User: A phenylalanine sits among arginines on the surface of this target, a Streptomyces type IV toxin-antitoxin system AbiEi family antitoxin domain-containing protein. How does an 80-residue minibinder meet it?

Target, possibly a single domain: MARVLTILWAEPERLWRSREIAVLLGDVTLVATFRQLARWTERGKIERVRTGRYAAIAQIPNPLRDQRKR

Starting binder: SPNSPAGKALAAKLQAQLDVLLFQFEDLVEEYEENGAIGDIKKELQRLLKAMEKIFAKNKDLARDFKGDVKDWKKLIKKA

Model: Every structure and effect here comes from a computed prediction of the interface, not a measurement. That phenylalanine, F34, forms a hydrophobic patch with the target's L30 and V31. The binder covers it with helix 1, including L22 and E26, and helix 3, including F66 and W73, while acidic side chains pair with the surrounding arginines. Each mutant is compared with the reference, the best design so far.

User: Would the E26Y mutant bind less well than the starting design?

Model: Yes, it is predicted to bind less well. The tyrosine keeps the glutamate's contact with target F34 and reaches target T51 and G52, but binder D69 loses its contact with F34. The bulky ring may disturb the neighbouring packing.

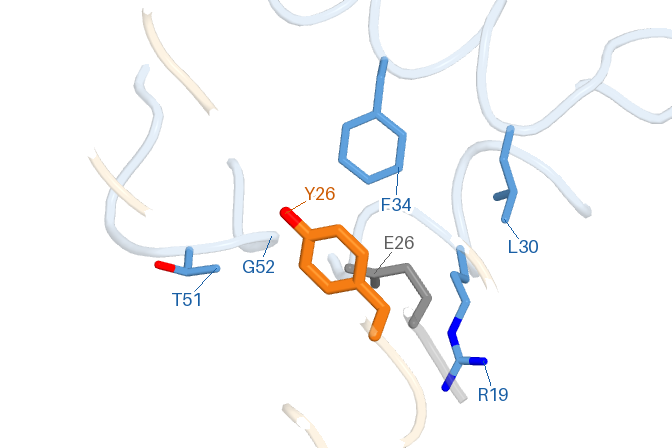
E26Y, with the old side chain gray, the new one orange, and target residues including F34, T51 and G52 blue. Dashes in these pictures mark polar contacts in a single prediction; only those that persist from model to model count as bonds in the text.

User: If the reference acquires D19E, which way would binding move?

Model: Upward, the prediction says, so this mutant becomes the reference. Both acids hydrogen-bond from helix 1 to the backbone of target L30 and V31. Glutamate, one carbon longer, rests against target T29 and L30 as well as V31, which probably explains the gain.

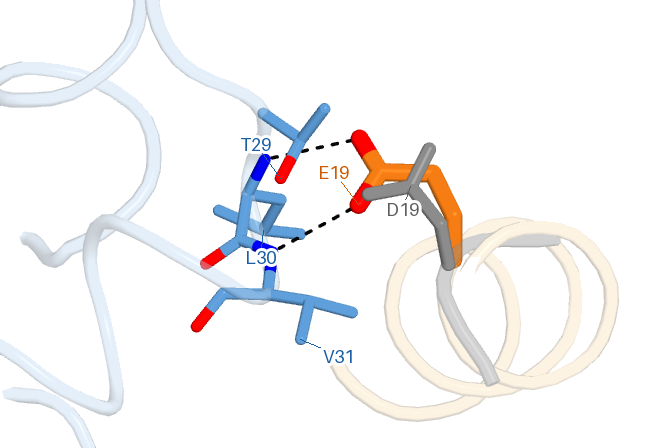
D19E beside target T29, L30 and V31.

User: Does L62Y with F66M favour binding or disfavour it?

Model: The pair is predicted to disfavour it. On helix 3, the tyrosine lies against target R35 as the leucine does. Methionine keeps the phenylalanine's contact with target F34 but loses V31 and R35. That lost coverage is a plausible cause, though neither mutation is tested alone.

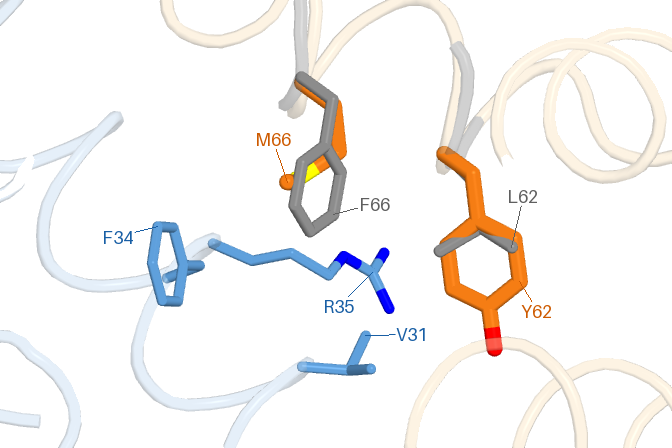
L62Y and F66M with target V31, F34 and R35.

User: Would a mutant with E26M and W73F bind less well than the reference?

Model: No, it is expected to bind better, and both mutations carry forward. In the reference each position touches target F34, and in the mutant each also reaches target T51. Methionine removes a charge beside an aromatic ring, and phenylalanine may fit more easily than tryptophan, but this comparison cannot divide the credit.

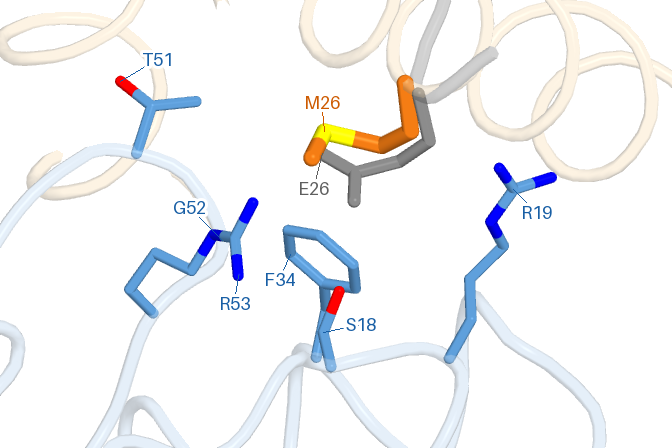
E26M among target residues including F34, T51 and G52.

User: Suppose the reference takes on D69T and D72N. Where would binding go?

Model: Downward, by prediction. On helix 3, D69 makes a salt bridge to target R48 and a hydrogen bond to target Y54, whereas threonine keeps only the contact with F34. N72 still touches target R48 and hydrogen-bonds to T51, but lacks the aspartate's salt bridge. Leaving R48 without these acidic partners is the likely cost.

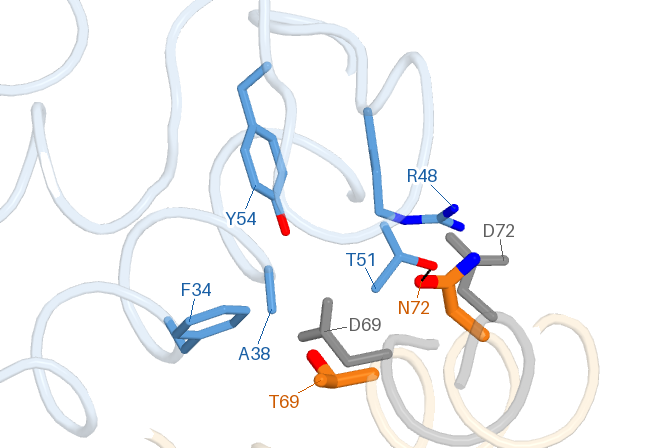
D69T and D72N with target F34, R48, T51 and Y54.

User: Do D27A and F66L together help binding or hinder it?

Model: Neither, it seems: predicted binding is about level, and the reference stays. Alanine gives up a salt bridge from helix 1 to target R19, while leucine holds target F34 and R35 but loses V31. The contacts do not explain why these losses cost so little.

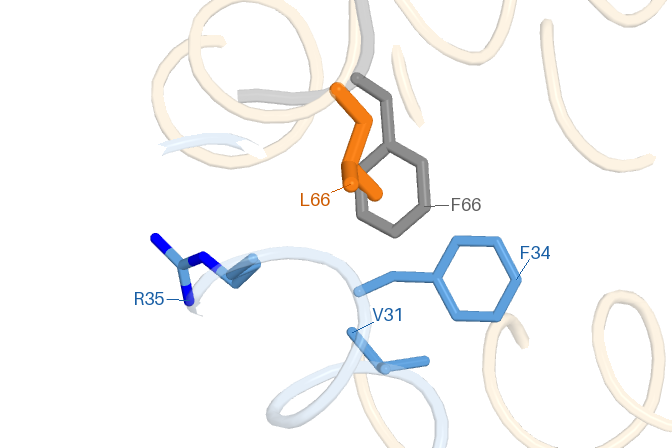
F66L facing target V31, F34 and R35.

User: Would L22W with F23Y weaken binding?

Model: Yes, the predicted loss is large. In the reference, L22 nestles against target L30, V31 and F34, and F23 lies on target R19 and L30. The mutant cannot be placed reliably, so its contacts are unknown. Tryptophan may be too big for the leucine's space, though the tyrosine could contribute.

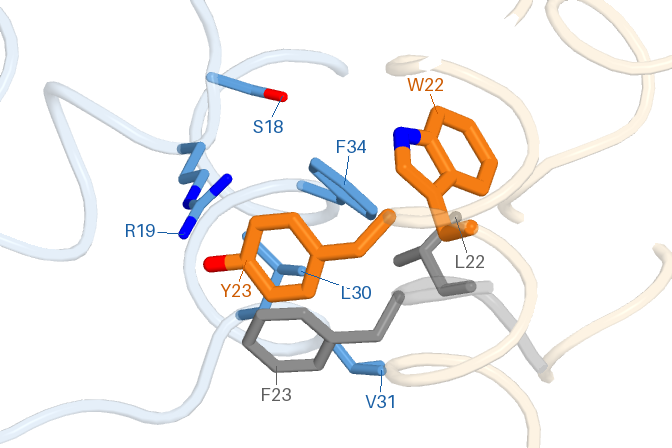
L22W and F23Y near target R19, L30, V31 and F34.

User: With F23N and D69E added to the reference, which direction would binding take?

Model: Probably neither; the prediction stays flat, and the pair is not kept. Asparagine trades the ring's packing for hydrogen bonds to target R19. Glutamate preserves the aspartate's links to target F34, R48 and Y54 and also touches A38. Both look like workable substitutes, although opposing effects could be cancelling.

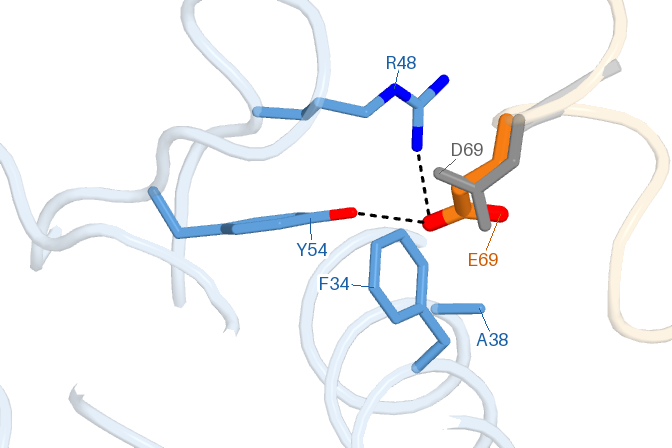
D69E with target F34, A38, R48 and Y54.

User: Does L22I favour binding or disfavour it?

Model: It strongly disfavours predicted binding. Leucine fits against target L30, V31 and F34, whereas the isoleucine mutant finds no dependable arrangement on the target. The two are alike in size and hydrophobicity, so shape is the likely issue: isoleucine branches closer to the backbone.

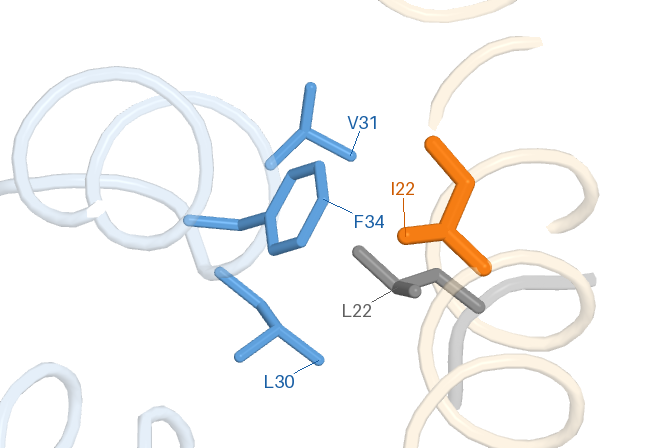
L22I beside target L30, V31 and F34.

User: Would a mutant carrying F23V and D72T bind less well?

Model: Yes, far less well in the prediction, and its placement is uncertain. The mutations remove the ring lying on target R19 and L30 and the acid paired with target R48. Both new residues also branch near the backbone, which helices tend to dislike. Either mutation could be responsible.

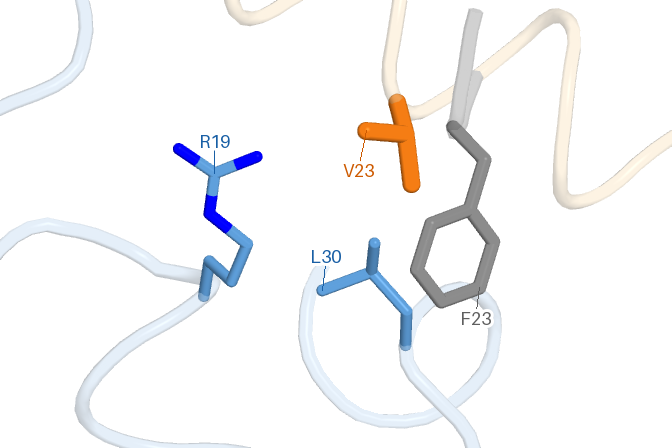
F23V with target R19 and L30.

User: If E19H enters the reference, how would binding respond?

Model: It is expected to fall. Histidine only grazes target T29, L30 and V31, and the glutamate's hydrogen bonds to the target backbone disappear. A flexible carboxylate probably meets those backbone groups better than a ring can.

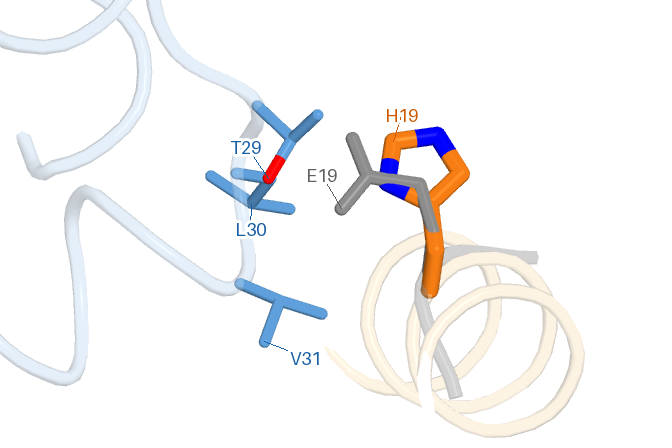
E19H next to target T29, L30 and V31.

User: Is D65Q with L76Q favourable or unfavourable?

Model: Very unfavourable, as computed. On helix 3, Q65 replaces a salt bridge to target R35 with a hydrogen bond, and binder L62 loses touch with that arginine. Q76 hydrogen-bonds to target T51, which the leucine only brushes. A looser hold on R35 may be the cause, but the mutations are not separated.

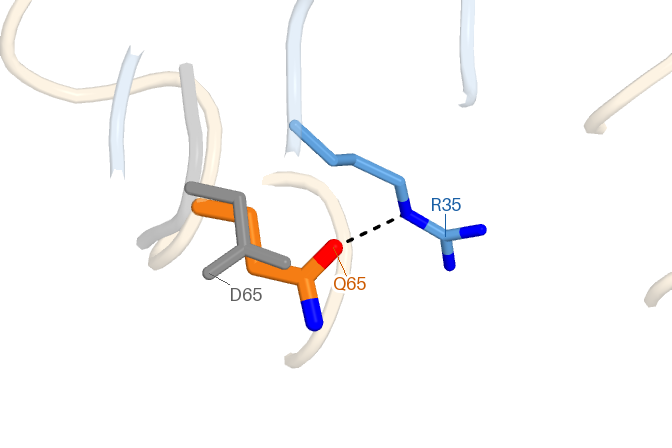
D65Q beside target R35.

User: Would Q15N with F23Q bind less well than the reference?

Model: No, it is predicted to bind better and becomes the reference. Position 15, on helix 1, stays at the fringe of target V31 and R35. Q23 hydrogen-bonds to target R19 while keeping the phenylalanine's contact with L30, which the earlier asparagine lacks. That combination may outweigh the loss of binder D72's salt bridge to target R48, though a contribution from Q15N remains possible.

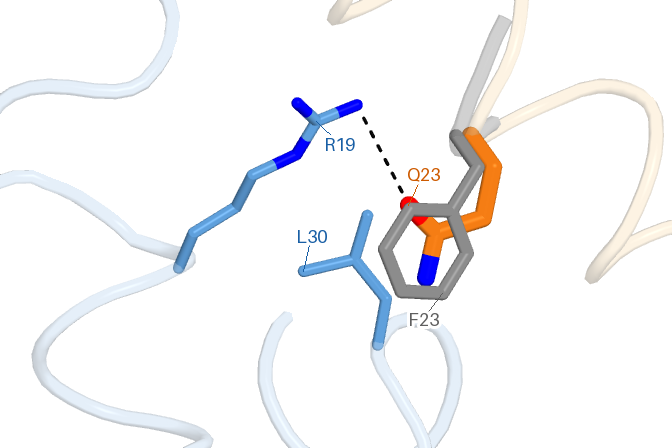
F23Q with target R19 and L30.

User: Imagine the reference with F66V. Which way would binding move?

Model: Sharply downward, according to the prediction. Phenylalanine spans target V31, F34 and R35, but valine reaches only V31, and binder Q23 loses its hydrogen bonds to target R19. Valine seems too short to cover the patch, and polar contacts regained with target R48 and Y54 do not compensate.

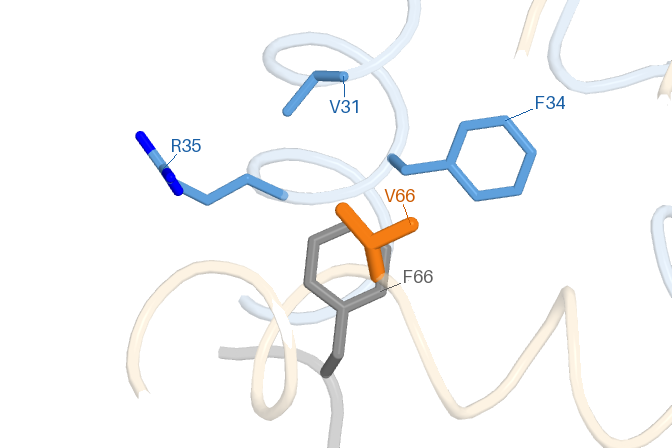
F66V facing target V31, F34 and R35.

User: Does M26E work for binding or against it?

Model: Heavily against it, as modelled. Restoring the original glutamate keeps target F34 in contact but exchanges T51 for L30, and binder D72 loses its hydrogen bond to T51. New salt bridges elsewhere do not rescue it. This single mutation shows that the methionine itself matters, probably because a nonpolar chain suits the space beside F34.

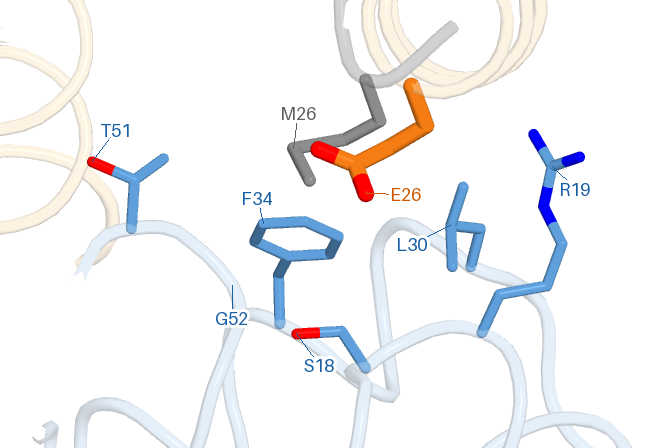
M26E among target residues including L30, F34 and T51.

User: Would M26D with D69N lower binding?

Model: Yes, weaker binding is predicted. D26 leaves target F34 and T51 to form salt bridges with target R17 and R19. N69 loses the salt bridge to target R48 but hydrogen-bonds to Y54. The new polar contacts apparently fail to repay what the pair gives up.

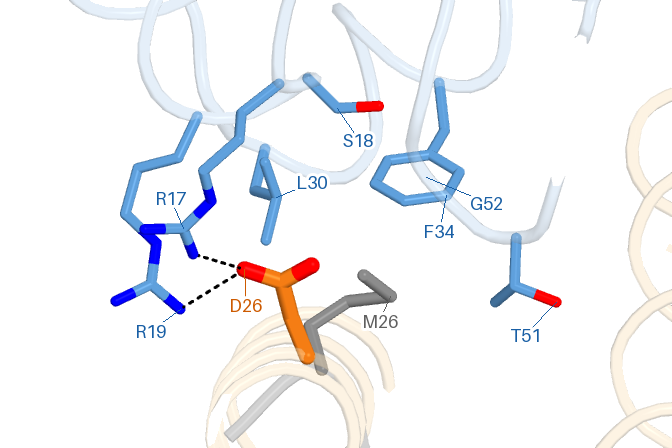
M26D near target R17, R19, F34 and T51.

User: Were the reference to gain E19V and M26S, where would binding head?

Model: Steeply down in the prediction, with no trustworthy picture of the complex. Valine's side chain cannot make the glutamate's hydrogen bonds to the backbone of target L30 and V31. Serine is probably too small to bridge target F34 and T51 as methionine does. Their separate costs are unknown.

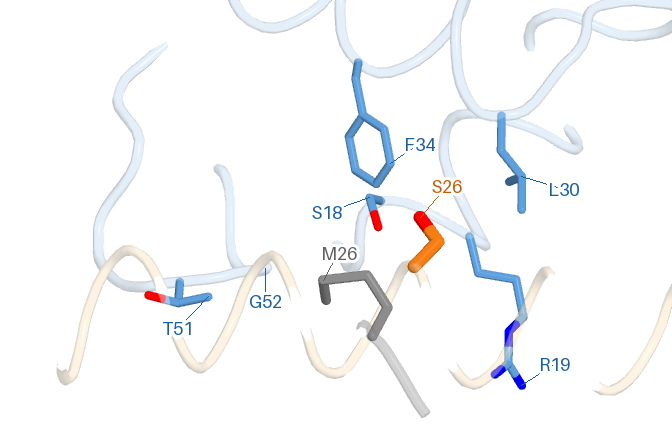
M26S with target residues including F34 and T51.

User: Does F66V combined with G68D favour binding or disfavour it?

Model: It is computed to disfavour it greatly, leaving the binder's position unresolved. G68, on helix 3, only skims target R48. An aspartate there could in principle pair with that arginine, but it offers no evident rescue for losing the ring over target V31, F34 and R35.

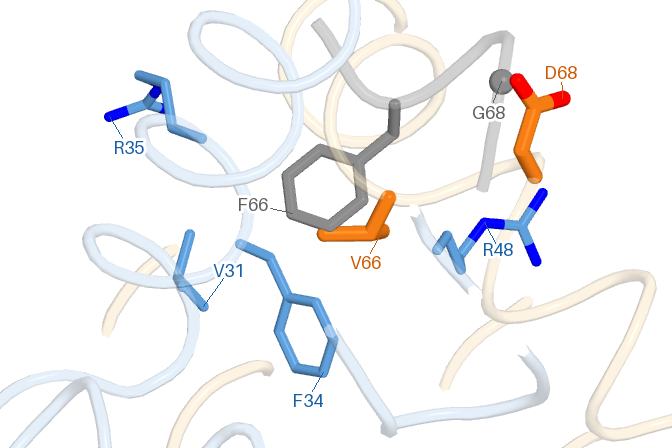
F66V and G68D with target V31, F34, R35 and R48.

User: Which design comes out best overall?

Model: The one carrying Q15N, D19E, F23Q, E26M and W73F. It is predicted to bind far better than the start, with a confidently modelled interface.

Final binder: SPNSPAGKALAAKLNAQLEVLLQQFMDLVEEYEENGAIGDIKKELQRLLKAMEKIFAKNKDLARDFKGDVKDFKKLIKKA

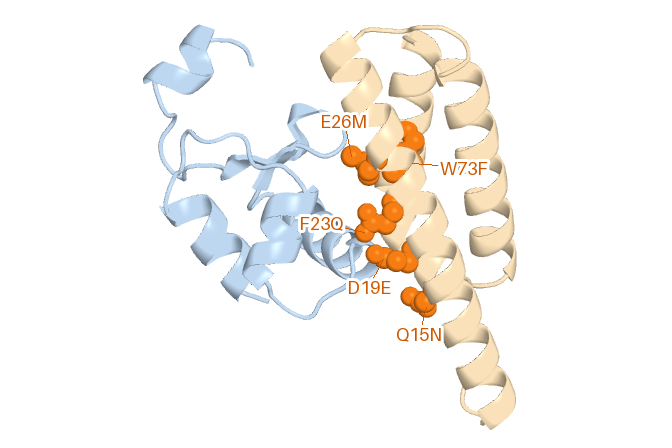
The final complex, with the target pale blue, the binder pale orange, and side chains that differ from the start as orange spheres.

User: What does this target want from a binder?

Model: The predictions favour closely fitted nonpolar side chains over target L30, V31 and F34. That means leucine at binder position 22, methionine at 26 and phenylalanine at 66, where leucine is also tolerated in a double mutant. Phenylalanine at 73 accompanies M26 against target F34 and T51.

Around that core, they favour polar groups with enough reach: glutamate at binder position 19 for the backbone of target L30 and V31, and probably glutamine at 23 for target R19. Acids at binder positions 65 and 69, facing target R35 and R48, appear worth keeping, although that evidence comes from paired mutations. The acid at 27 seems more dispensable.

They argue against isoleucine at binder position 22, valine at 66, histidine at 19, and an acid or tyrosine at 26. Extra salt bridges at the rim are not expected to make up for poorer packing around target F34.